# Nanobody mutations against a Eubacteriales superoxide reductase

The starting design is a 116-residue nanobody (VHH) that meets its target, superoxide reductase from Eubacteriales, with both its CDR loops and its framework. Every structure and effect described here is computed, and none comes from a binding measurement.

Target sequence: MTNGNMKKMRFYRCPACGNLLFSTDDADVTCCGAKLTNLVMHKPDEENALQIEHSDGEWYITAPHEMHREHYISFVAFLAGDTMIVKKQYPEWGLDVRLPYIRHGMLLWYCTRDGLFYQNI

Starting nanobody: QVQLQESGGGLVQPGGSLRLSCAASGDISSIRGVGWYRQSPGKQRELVATINGKGFTAHVYSVKGRFTISRENAKNAWYLQMNSLKPEDTGVYYCHAWLRGLLSSWGQGTQVTVSS

Numbering is sequential along each chain, with no antibody scheme. The nanobody's framework residues Y37, Q44, R45 and L47 lie along the target's E58, Y60, T62 and G94 to R98. CDR2 covers the target loop from P64 to H68, CDR3 crosses the strands bearing Q51 and T62, and CDR1 reaches helical E46. Below, mutated residues are the nanobody's, and their partners are the target's.

Mutant 1. The mutations are R to D at position 32 in CDR1 and L to F at position 102 in CDR3. R32 rests against E46 and hydrogen-bonds to its backbone, while L102 bonds to Q51 through its own backbone. Computed binding drops sharply. F102 lies against D45, E46 and A49 without the Q51 bond, and D32 puts a negative charge beside E46. Repulsion is a likely contributor, though neither mutation is tested alone.

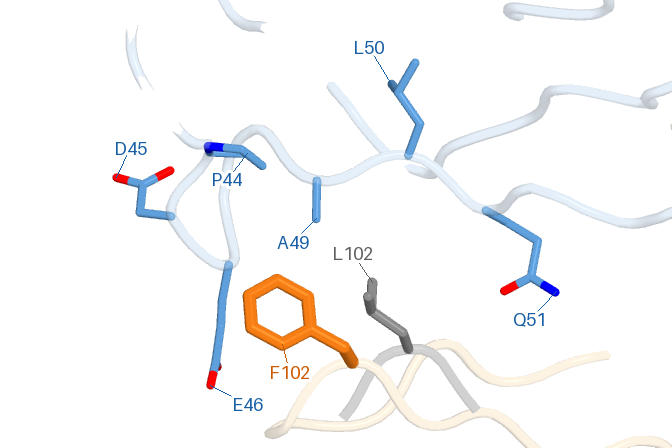
L to F at position 102 near target D45, E46, A49 and Q51, with the old side chain gray, the new one orange and target residues blue. The close-ups each come from a single predicted structure, whose polar contacts are dashed; the text goes by what most predictions agree on, which may be fewer bonds.

Mutant 2. In CDR2, F to P at position 56 replaces a ring that leans on E66 and H68. The ranking is about the same, so the starting design stays. The backbone of P56 bonds to H68 and neighboring residues reach E66 and M67, but the nanobody's K54 loses its salt bridge to E47. Gains and losses seem to cancel.

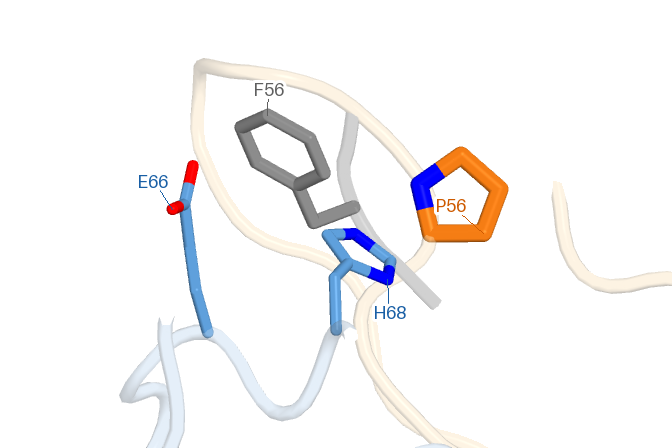
F to P at position 56, with target E66 and H68.

Mutant 3. G to N at position 101 adds a side chain to a CDR3 residue whose backbone hydrogen-bonds to E46. Predicted binding is essentially unchanged, and the mutation is not kept. N101 makes the same bond, which needs no particular side chain.

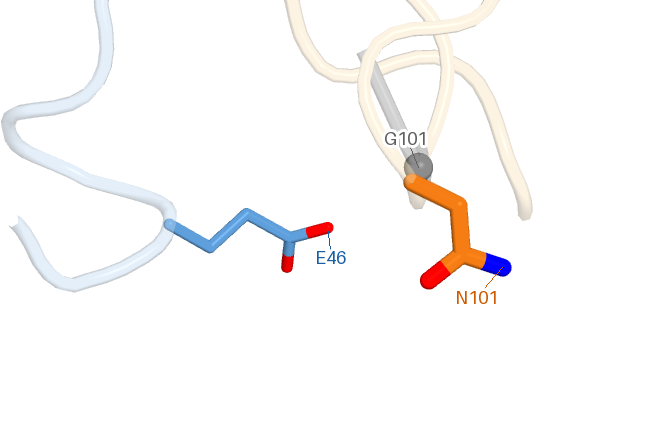
G to N at position 101, beside target E46.

Mutant 4. The mutation is A to I at position 58, where the small CDR2 alanine only grazes M67, E92, W93 and G94. Computed binding goes up, and this becomes the best design so far. I58 fits against M67, W93 and G94, probably filling a nonpolar space that alanine leaves open. Elsewhere, the nanobody's S104 and W106 gain hydrogen bonds to E53, while its H59 loses backbone bonds to E92 and G94 and its Y61 leaves W93.

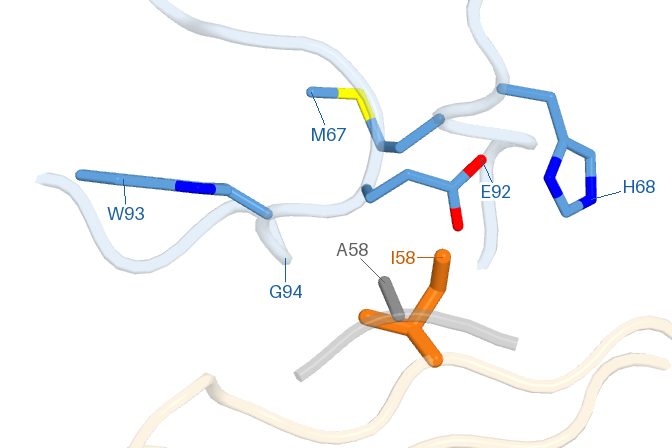
A to I at position 58, among target M67, E92, W93 and G94.

Mutant 5. I to M at position 58 comes with H to N at position 59. I58 sits against M67, W93 and G94, and H59 now hardly reaches E92. The pair is predicted to weaken binding greatly. M58 keeps M67 but trades W93 and G94 for H68 and E92, N59 remains marginal, and the nanobody's W106 loses its bond to E53. Flexible methionine may fill the space less well, although N59 could also be responsible.

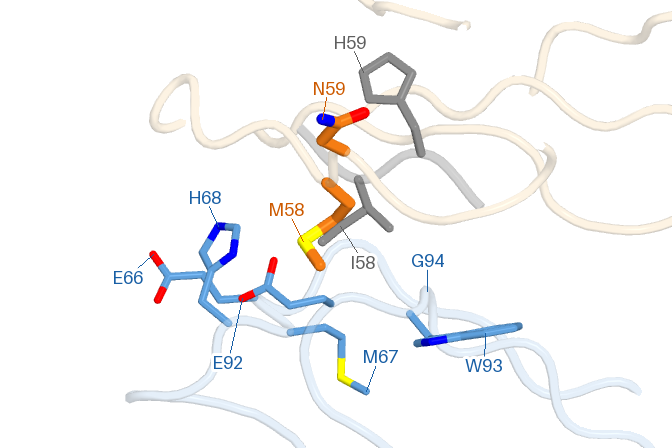
I to M at position 58 and H to N at position 59, with target M67, H68 and E92 to G94.

Mutant 6. CDR2 takes N to Q at position 52 and T to Y at position 57. N52 contacts P64 and hydrogen-bonds to its backbone, whereas T57 has no consistent partner. This mutant ranks far worse. Its placement on the target is too uncertain to give contacts. The longer glutamine might overshoot the backbone that asparagine reaches, or the tyrosine might crowd the loop.

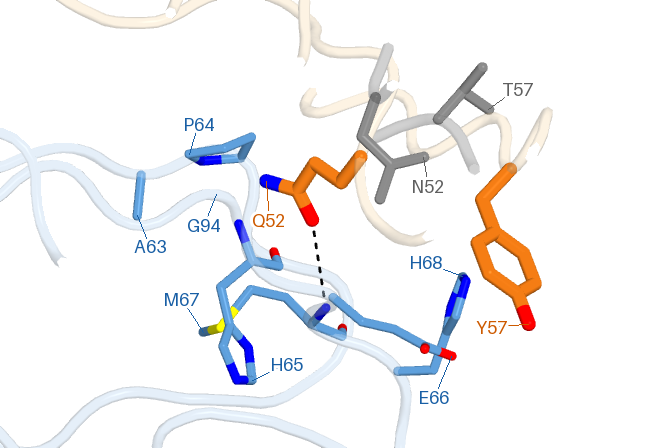
N to Q at position 52 and T to Y at position 57, by the target loop from A63 to H68.

Mutant 7. The mutations are R to G at position 32 and W to V at position 98. R32 holds E46, and W98 in CDR3 spreads over Q51, T62, A63 and P64, with a hydrogen bond to T62. Computed binding falls steeply, and no reliable arrangement of the complex emerges. Valine has neither the broad ring nor the NH donor of tryptophan, a plausible cause, but the arginine is removed too.

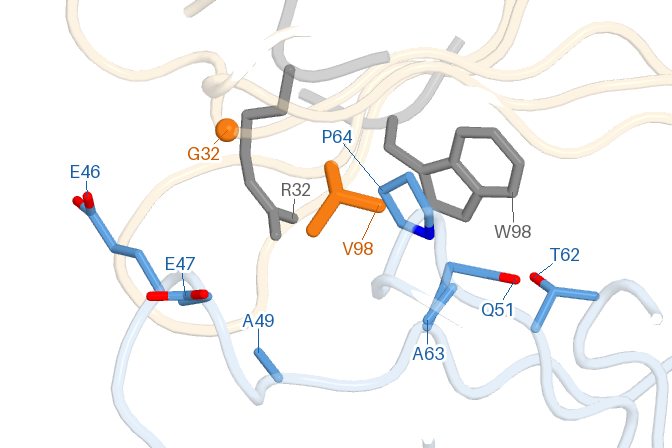
W to V at position 98 and R to G at position 32, with target E46, Q51 and T62 to P64.

Mutant 8. R to H at position 32 is paired with L to H at position 102. R32 engages E46, while L102 now rests on A49 as well as bonding to Q51. The result ranks much worse, with no dependable binding position. Histidine is shorter than arginine and mostly uncharged, so it may serve acidic E46 poorly, though the effect of H102 cannot be separated.

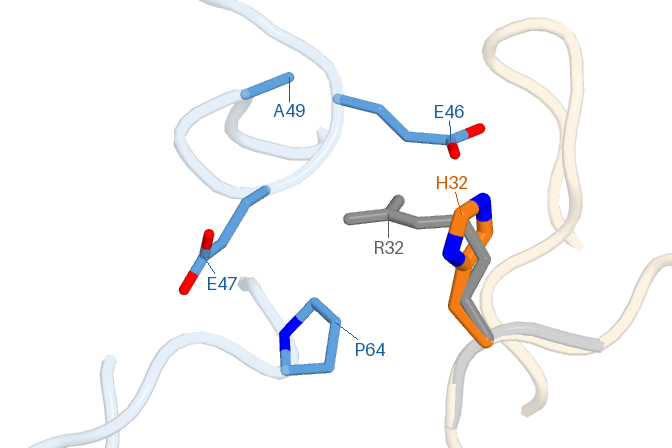
R to H at position 32, laid onto the earlier design's pose near target E46, E47, A49 and P64.

Mutant 9. R to K at position 32 accompanies S to Q at position 104 in CDR3. R32 bonds to the E46 backbone, and S104 touches Q51 and bonds to E53. Computed binding goes down. K32 still lies against E46 but lacks the hydrogen bond. Q104 keeps serine's contacts, while the nanobody's W106 loses its bond to E53. Either loss could matter, and a positive charge at position 32 does not by itself protect this mutant.

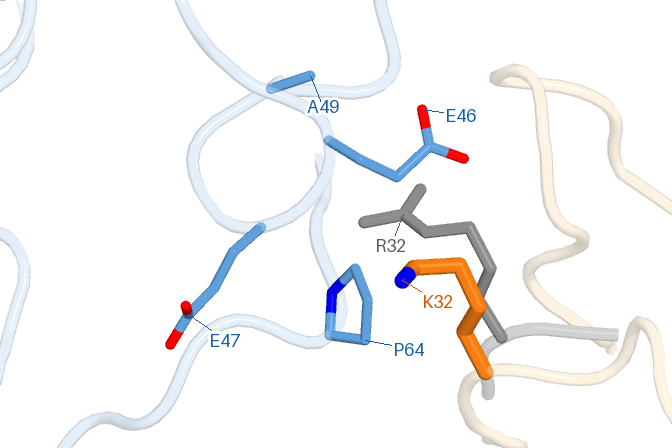
R to K at position 32, near target E46, E47, A49 and P64.

Mutant 10. L to P at position 103 alters a CDR3 residue that just brushes Q51. The ranking hardly moves, and the leucine stays. P103 is equally peripheral, but its neighbors rearrange: R100 gains a salt bridge to E46 and the S104 backbone bonds to Q51, while L102 loses its bond to Q51 and S104 its bond to E53. The exchange appears roughly even.

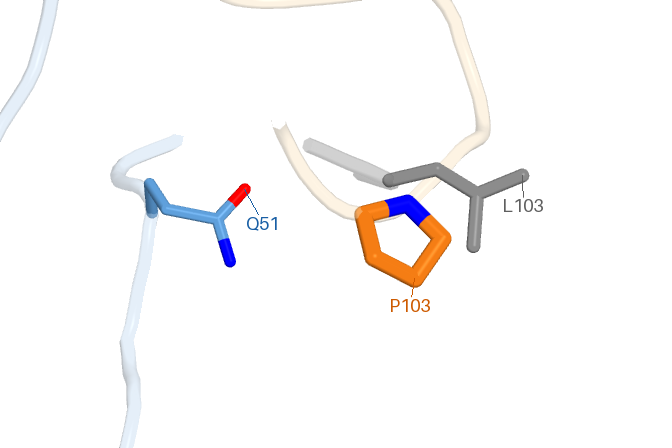
L to P at position 103, beside target Q51.

Mutant 11. This mutant has G to M at position 33 in CDR1 and W to M at position 98. G33 makes only slight contact with P64, at the edge of the Q51 and T62 to P64 patch under W98. Predicted binding is far weaker, and the nanobody cannot be placed with confidence. Methionine probably cannot replace a flat, hydrogen-bonding ring, and added bulk at position 33 may crowd the same patch.

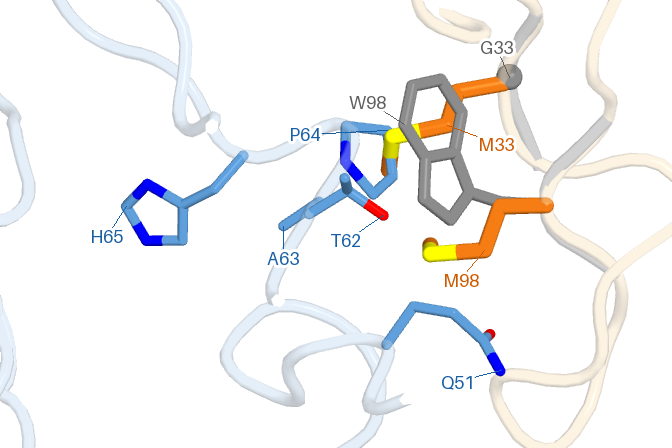
W to M at position 98 and G to M at position 33, laid onto the earlier design's pose by target Q51 and T62 to H65.

Mutant 12. The mutations are F to T at position 56 and L to Q at position 102. F56 leans on E66 and H68, and L102 touches A49 and bonds to Q51 through its backbone. Together they are predicted to strengthen binding, and both join I58 in the best design so far. T56 hydrogen-bonds to E66, as the nanobody's N52 now does. Q102 keeps the Q51 bond and adds bonds to the L50 backbone and Q119, while R32 no longer rests against E46. Polar side chains seem to suit these polar partners, but the credit cannot be divided.

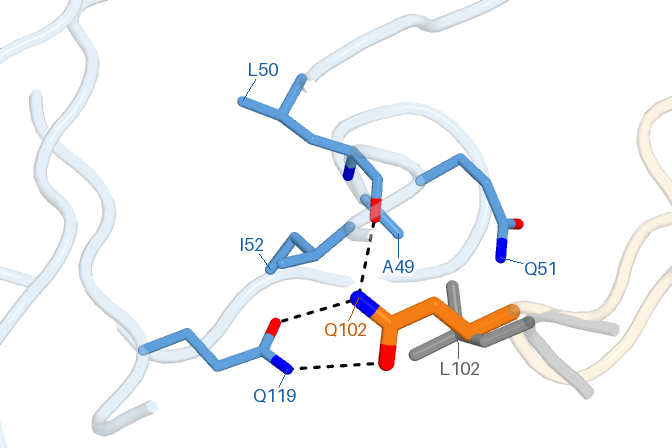
L to Q at position 102, with target A49, L50, Q51 and Q119.

Mutant 13. H to R at position 59 is combined with W to L at position 98. H59 is marginal at E92, and W98 covers Q51 and T62 to P64. The mutant ranks far below the best design so far and yields no trustworthy pose. A third smaller replacement for W98 thus fares badly, suggesting that the ring matters, though each comes with a second mutation.

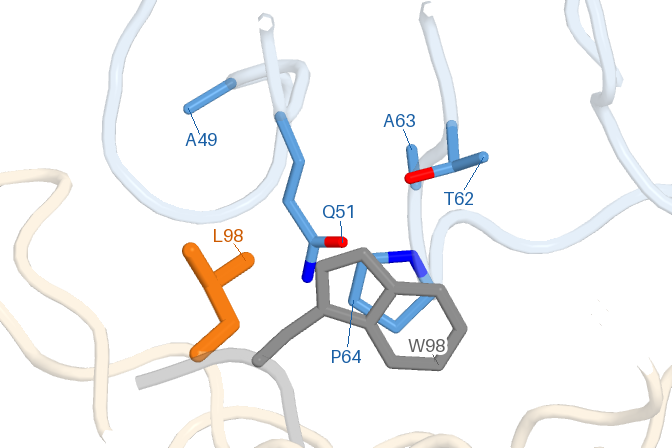
W to L at position 98, with target Q51, T62, A63 and P64.

Mutant 14. I to L at position 58 comes with L to Y at position 103. I58 now contacts M67 and G94, and L103 only skims Q51. Computed binding holds about level, and neither mutation is kept. L58 retains both contacts and adds H68 and E92, but the nanobody's N52 and T56 lose their bonds to E66. Y103 stays peripheral. Leucine appears to be a workable filler for this space.

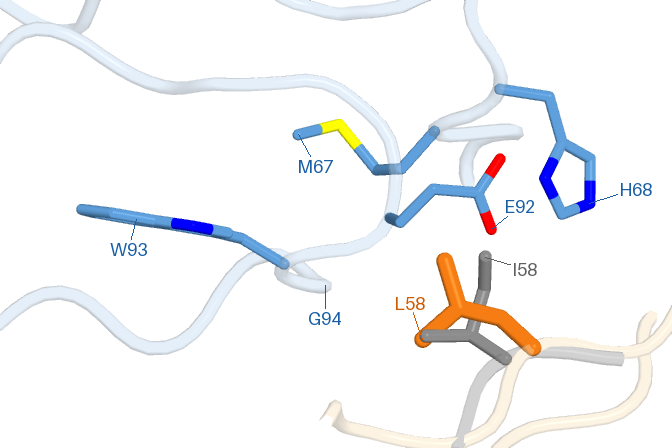
I to L at position 58, among target M67, H68, E92 and G94.

Mutant 15. R to K at position 100 changes a CDR3 residue on the fringe of E46. The prediction shows no real difference, so arginine remains. K100 settles against E46 without forming a salt bridge, and that contact apparently adds little.

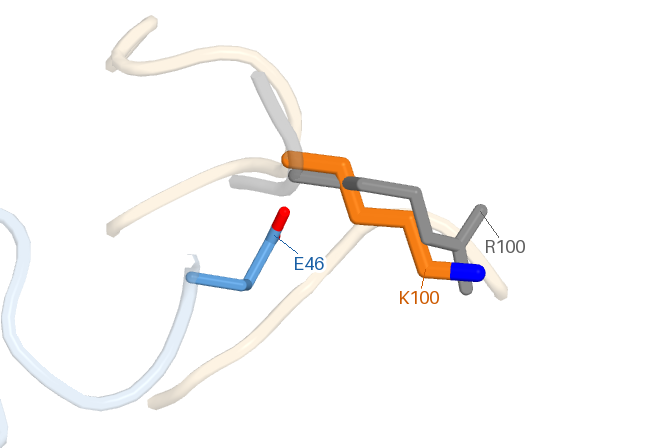
R to K at position 100, beside target E46.

Mutant 16. The mutations are G to W at position 33 and T to R at position 56. G33 is scarcely in contact with P64, and T56 lies against E66 and bonds to it. Computed binding goes down a long way, leaving no well-defined complex. Arginine could in principle pair with E66, but either large side chain may be hard to fit. Both mutants that enlarge G33 fare badly, hinting at little room there.

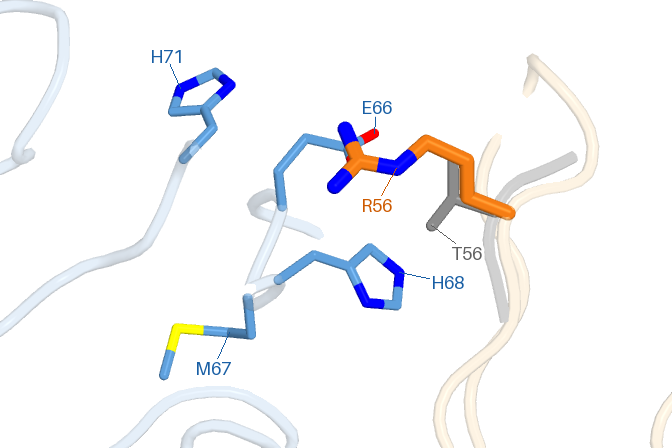
T to R at position 56, laid onto the earlier design's pose near target E66, M67, H68 and H71.

The best design overall is mutant 12, which carries T56, I58 and Q102. It ranks better than the starting design, and its interface is predicted with confidence.

Final nanobody: QVQLQESGGGLVQPGGSLRLSCAASGDISSIRGVGWYRQSPGKQRELVATINGKGTTIHVYSVKGRFTISRENAKNAWYLQMNSLKPEDTGVYYCHAWLRGQLSSWGQGTQVTVSS

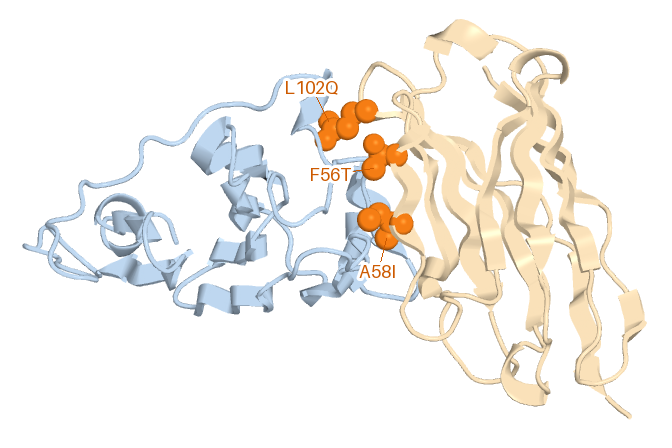
The final complex, with the target pale blue, the nanobody pale orange and side chains that differ from the start as orange spheres.

Against this target, the predictions favor a broad aromatic ring that can donate a hydrogen bond at nanobody position 98, covering target Q51 and T62 to P64. They favor a branched nonpolar residue at position 58 against M67 and G94, with isoleucine giving the only gain traced to a single mutation. Around these, they favor neutral hydrogen-bonding side chains: N52 and T56 for target E66, Q102 for the L50 backbone and Q119, and S104 with W106 for E53. The nanobody's K54 pairs with E47, and its framework residues Y37, Q44, R45 and L47 hold the strands and adjoining loop. Positions 100, 101 and 103 tolerate the substitutions tried, without benefit.

The predictions argue against shrinking W98, enlarging G33 or placing an acid beside target E46. They also favor keeping R32, although it is not among the final design's main contacts, since every mutant replacing it ranks worse. All these cautions rest on paired mutations, so the share of each residue remains an inference.